Student: Which surface of the target does this binder cover?

Tutor: The target is U6 snRNA-associated Sm-like protein LSm1, from Ecdysozoa. The 87-residue minibinder pairs a strand with the edge of its sheet and lays a helix across the sheet's face. All structures and outcomes here come from computation, not measurement.

Student: The target sequence is: MSVLPGICTLLEEIDKKIMVELRDGRILIGYLRSIDQFANLVLHRTVERIHVDSRYGEIPLGVFIVRGDNVVLLGEFDDDKDRTTKLIRVSKEEILEAQVLEQKVKQEKEQIRIKALKERGFSYQLDTTHEDY

The starting binder is: SEDFEELRRLLEELSRLLEELIRRGGDPEIERRIKRVFDRIIEILDRLPGFRKVILFLPRLPDIQIVVRWDPEKRKWKVEIFISPPQ

Step one is p.Gly50Gln, at a binder loop glycine that only grazes target Glu76, Asp78 and Lys81. Is the variant at least as good as the start?

Tutor: Yes, it is predicted to surpass it, and becomes the running best. Gln50 rests against target Phe77 and Asp82 and forms a backbone hydrogen bond with Asp78, probably anchoring the loop.

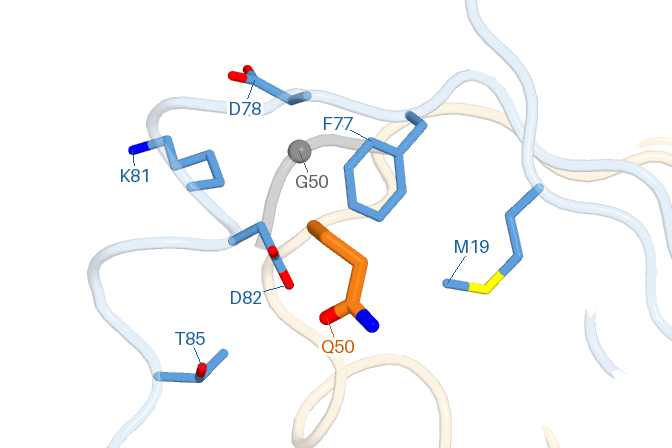
The p.Gly50Gln edit, old residue gray and new orange, with target Phe77, Asp78 and Asp82 in blue. Dashes in these pictures mark polar contacts in a single prediction; the text counts only contacts that most of the models share.

Student: In the binder's third strand, Phe82 contacts target Pro5, which Ile83 just brushes. Is p.Phe82His + p.Ile83Val a gain, a loss or neutral?

Tutor: Neutral, as modelled, so neither edit is kept. Neither new residue holds a target contact, suggesting that touching Pro5 matters little.

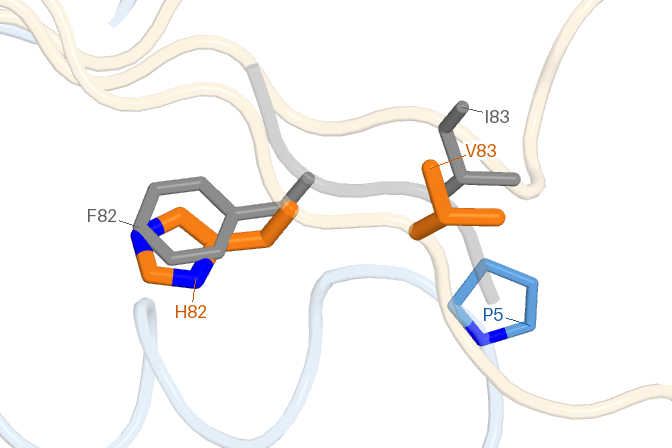
The p.Phe82His + p.Ile83Val edits with target Pro5.

Student: Binder Leu11, in the first helix, sits on target Val72. Would p.Leu11Val + p.Phe82His be a gain or a loss?

Tutor: A predicted gain, and both carry forward. The smaller Val11 still meets Val72, while His82 only skims target Thr9. The previous step hints that valine's fit is responsible, but neither edit is tested alone.

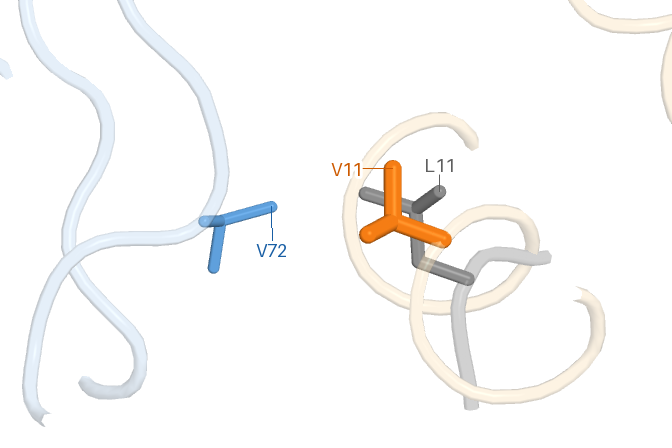
The p.Leu11Val edit with target Val72.

Student: Binder helix residue Leu7 lightly touches target Glu21 and Leu73, and terminal Gln87 grazes target Leu4. Does p.Leu7Tyr + p.Gln87Tyr hurt or help?

Tutor: It hurts predicted binding badly. Tyr7 presses on target Leu73, binder Phe57 loses that contact, and Tyr87 finds no steady partner. The ring at 7 may crowd the interface, though the edits are not separated.

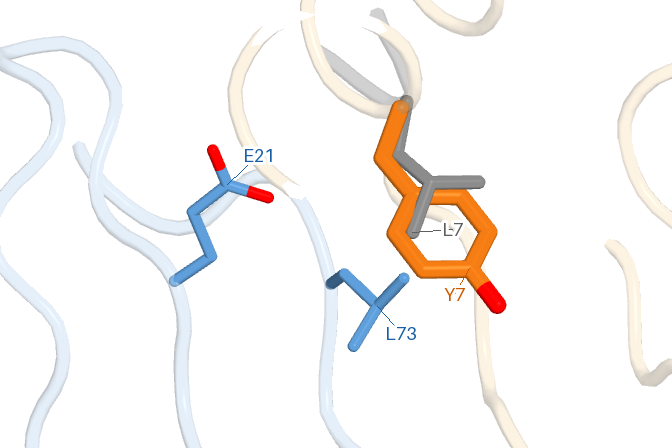
The p.Leu7Tyr edit with target Glu21 and Leu73.

Student: Phe57, in the binder's first strand, lies against target Leu10, Val71, Val72 and Leu73. Does p.Phe57Ala at least match the running best?

Tutor: No, its computed binding falls short. Alanine keeps the backbone pairing with Val72 but loses Leu10 and Leu73, so this hydrophobic patch probably needs a larger side chain.

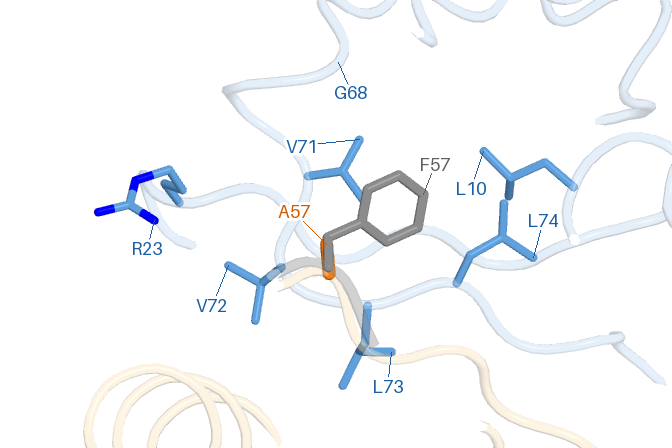
The p.Phe57Ala edit with target Leu10, Val71, Val72 and Leu73.

Student: Binder Ile83 now has no lasting target contact. How would you label p.Ile83Val alone?

Tutor: Neutral in the prediction, and not adopted. Valine makes no lasting contact either, which likely explains the indifference.

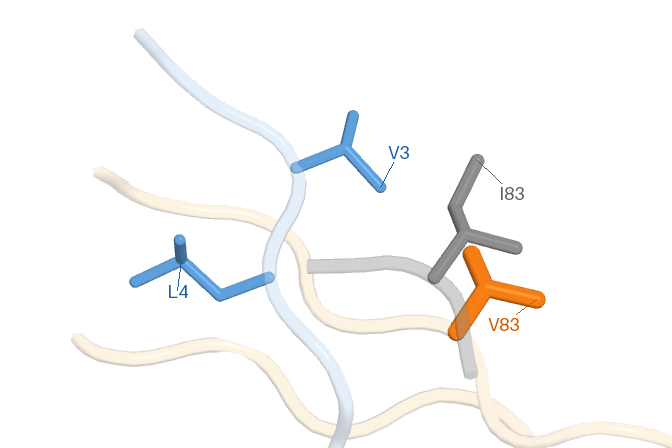
The p.Ile83Val edit with target Val3 and Leu4.

Student: Lys53, in the binder's first strand, forms salt bridges with target Glu12, Glu13 and Glu76. Is p.Lys53Arg a gain or a loss?

Tutor: A predicted loss. Arginine keeps those bridges and the backbone bond to Glu76, so the contacts don't explain it.

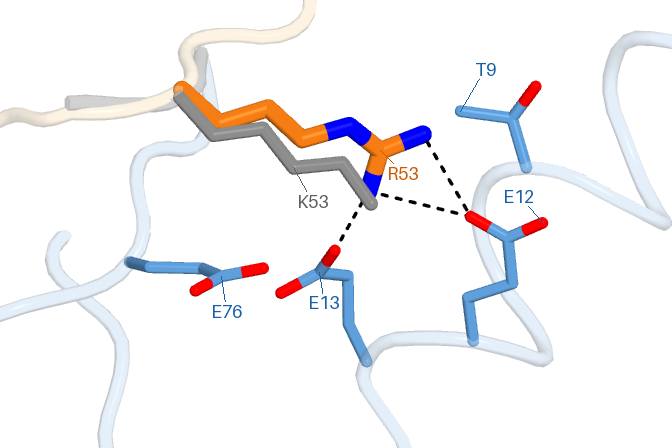
The p.Lys53Arg edit with target Glu12, Glu13 and Glu76.

Student: Binder helix residue Arg8 bridges to target Glu21 and leans on Arg23 and Val72. Say whether p.Arg8Lys + p.Lys53Arg hurts or helps.

Tutor: It hurts modelled binding greatly. Lys8 trades the Glu21 bridge for a hydrogen bond to Arg23's backbone, and Arg53 lacks the bridge to target Glu76. The drop exceeds that of p.Lys53Arg alone, so Lys8 seems to add a cost in this combination.

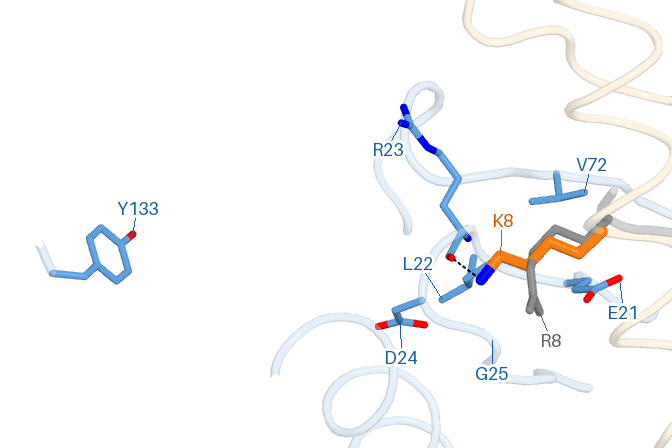
The p.Arg8Lys edit with target Glu21, Arg23 and Val72.

Student: Glu5, on the same binder helix, scarcely reaches target Glu21 and Lys106. Does p.Glu5Arg clear the bar set by the running best?

Tutor: It is predicted to match it, without replacing it. Arg5 only grazes Glu21, probably too loosely for the charge reversal to matter.

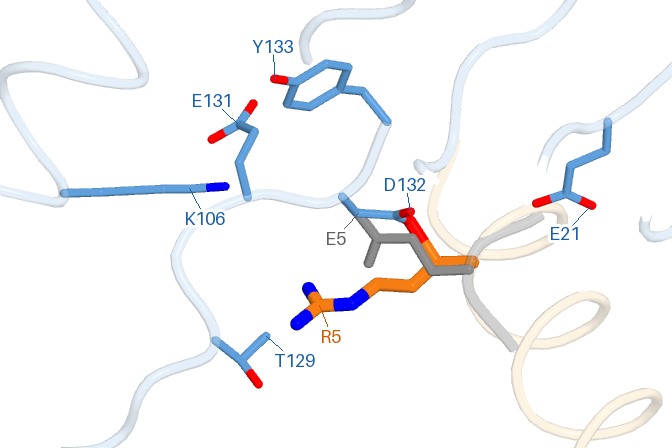
The p.Glu5Arg edit with target Glu21 and Lys106.

Student: In the binder's loop, Phe51 contacts target Met19 and Gly75, and Arg52 sits near the like-charged target Lys81. Label p.Phe51Leu + p.Arg52Gln as gain, loss or neutral.

Tutor: A computed gain, and both join the running best. Leu51 keeps those contacts and adds target Phe77, while binder Gln52 and Pro49 settle against Lys81. Better hydrophobic fit, relief of repulsion, or both could be responsible.

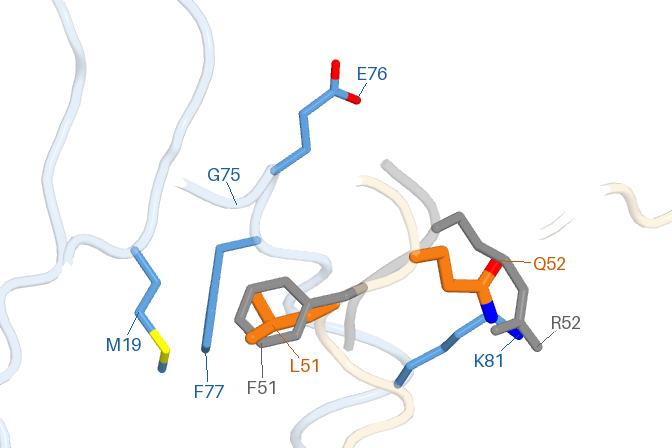
The p.Phe51Leu + p.Arg52Gln edits with target Met19, Gly75, Phe77 and Lys81.

Student: Would p.Arg8Glu, reversing the charge that pairs with target Glu21, be a gain or a loss?

Tutor: Neither, by prediction, so Arg8 stays. Glu8 lies near the like-charged Glu21 yet still rests on target Arg23 and Val72. The salt bridge therefore looks dispensable.

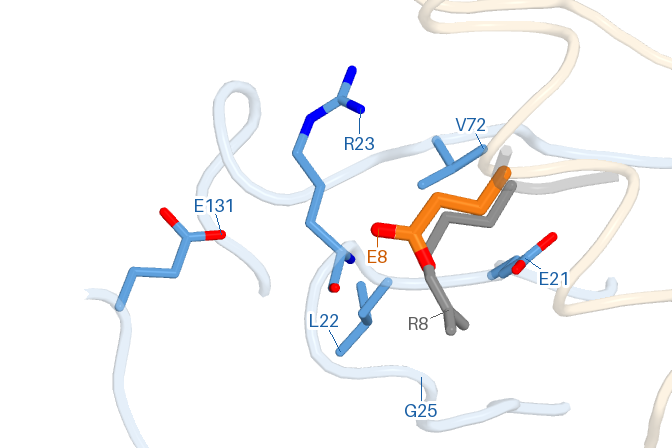
The p.Arg8Glu edit with target Glu21, Arg23 and Val72.

Student: The binder's own Glu12, in the first helix, brushes target Arg23, and its second-strand Gln65 touches target Gly6 and Thr9. Does p.Glu12Asp + p.Gln65Arg help or hurt?

Tutor: Neither, as computed, and the pair is set aside. Asp12 gains a salt bridge with Arg23, while Arg65 keeps Gly6 but loses Thr9. The effects may cancel, or both be small.

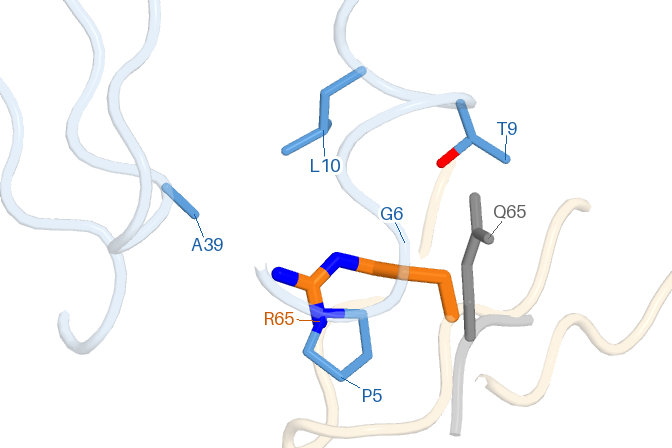
The p.Gln65Arg edit with target Gly6 and Thr9.

Student: Binder helix residue Phe4 covers target Met19, Glu21, Ile27 and His51, and binder Lys53 faces the glutamate cluster. Is p.Phe4Tyr + p.Lys53Ile at least as good as the running best?

Tutor: No, it is expected to fall short. Tyr4 loses Glu21, and Ile53 keeps its backbone pairing but cannot form salt bridges. Lost charge pairing is a plausible cause, though tyrosine may contribute.

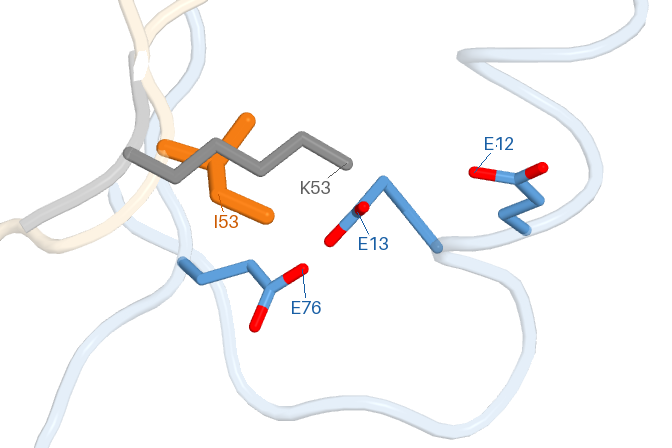
The p.Lys53Ile edit with target Glu12, Glu13 and Glu76.

Student: Binder Gln50 holds target Phe77, Asp78 and Asp82. Which label fits p.Gln50Lys?

Tutor: A predicted loss. Lys50 gives up those contacts, backbone bond included, and lies against target Lys81. A neutral amide may suit this mixed-charge stretch better.

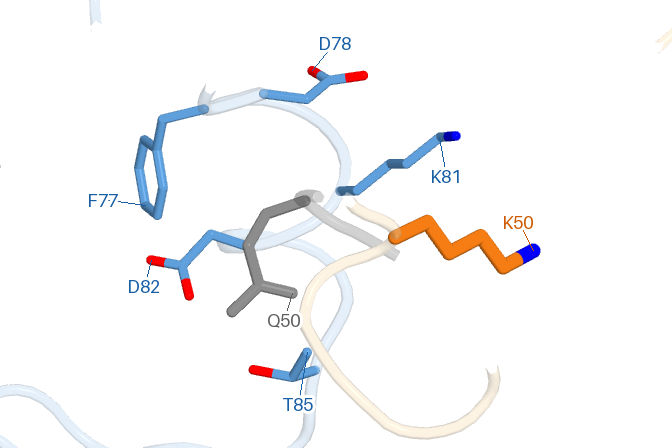
The p.Gln50Lys edit with target Phe77, Asp78, Lys81 and Asp82.

Student: Binder Leu7 now rests on target Leu73. Changing it along with that glutamine, is p.Leu7Lys + p.Gln50Leu a gain or a loss?

Tutor: A modelled loss, and the binder shifts position. Lys7 bridges to target Glu21, Leu50 moves to target Met19 and Gly75, and binder Arg8 and Val11 leave target Val72. The new contacts apparently fail to compensate, and either edit could drive the shift.

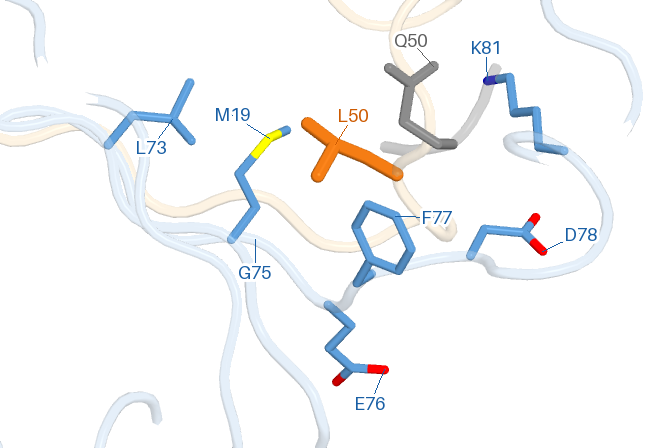
The p.Gln50Leu edit with target Met19, Gly75 and Phe77.

Student: Beside Gln50, binder Leu51 contacts target Met19, Gly75 and Phe77. Does p.Gln50Gly + p.Leu51Ile hurt or help?

Tutor: It hurts predicted binding. Both new residues merely skim the surface, and the backbone bond to target Asp78 disappears. Glycine's flexibility or isoleucine's branching near the backbone may unseat the loop.

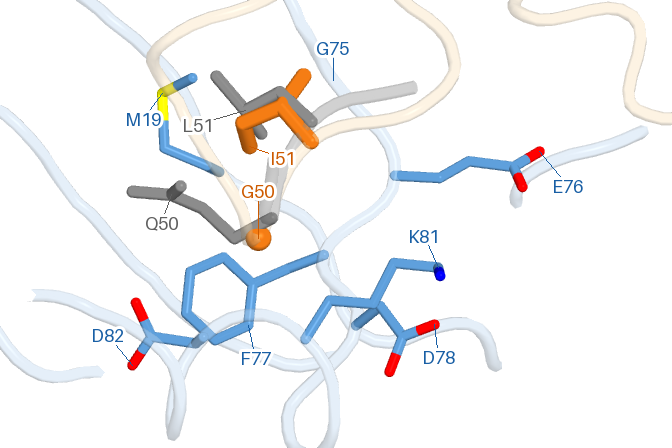
The p.Gln50Gly + p.Leu51Ile edits with target Met19, Phe77 and Asp78.

Student: In the running best, binder Glu5 now forms a salt bridge with target Lys106. Does p.Glu5Asp meet the bar?

Tutor: Yes, it is a predicted match, though not adopted. The shorter Asp5 loses the bridge and sits near target Glu21, again suggesting that charge pairing here counts for little.

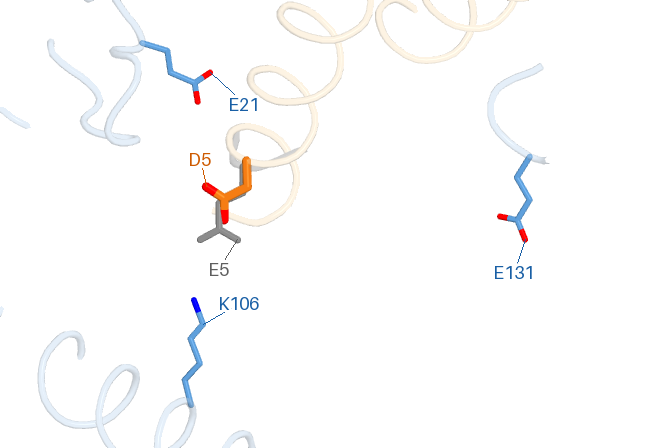
The p.Glu5Asp edit with target Glu21 and Lys106.

Student: Which design is best overall?

Tutor: The one carrying p.Leu11Val + p.Gly50Gln + p.Phe51Leu + p.Arg52Gln + p.Phe82His. It is predicted to bind far better than the start, with a confidently modelled interface.

Its sequence is: SEDFEELRRLVEELSRLLEELIRRGGDPEIERRIKRVFDRIIEILDRLPQLQKVILFLPRLPDIQIVVRWDPEKRKWKVEIHISPPQ

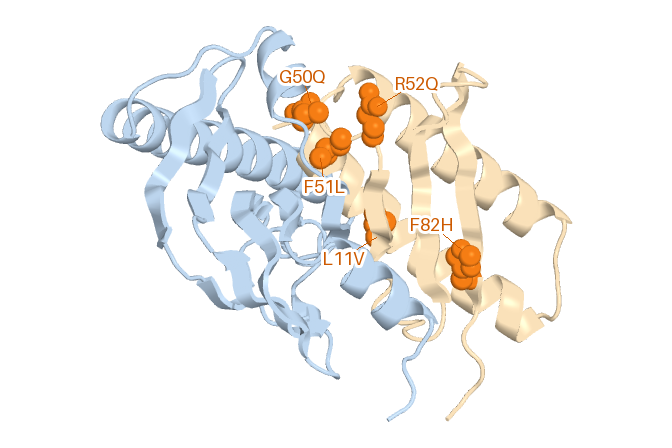
The final complex, target pale blue and binder pale orange, with side chains that differ from the start as orange spheres.

Student: So what does this target want from a binder?

Tutor: The predictions favor a strand whose residues 53, 55 and 57 pair with the backbone of target Glu76, Leu74 and Val72. It should offer lysine at 53 to the acidic cluster and a large hydrophobic side chain, here phenylalanine, at 57. In the preceding loop they favor glutamine at 50, and leucine at 51 together with a neutral glutamine at 52, beside target Lys81. On the binder's helix, nonpolar Phe4, Leu7 and Val11 cover the sheet, while positions 5 and 8 tolerate charge reversal.

They argue against alanine at binder position 57, arginine at 53 and lysine at 50. Less certainly, since these edits come in pairs, they also disfavor tyrosine or lysine at 7, lysine at 8, and isoleucine at 51 or 53.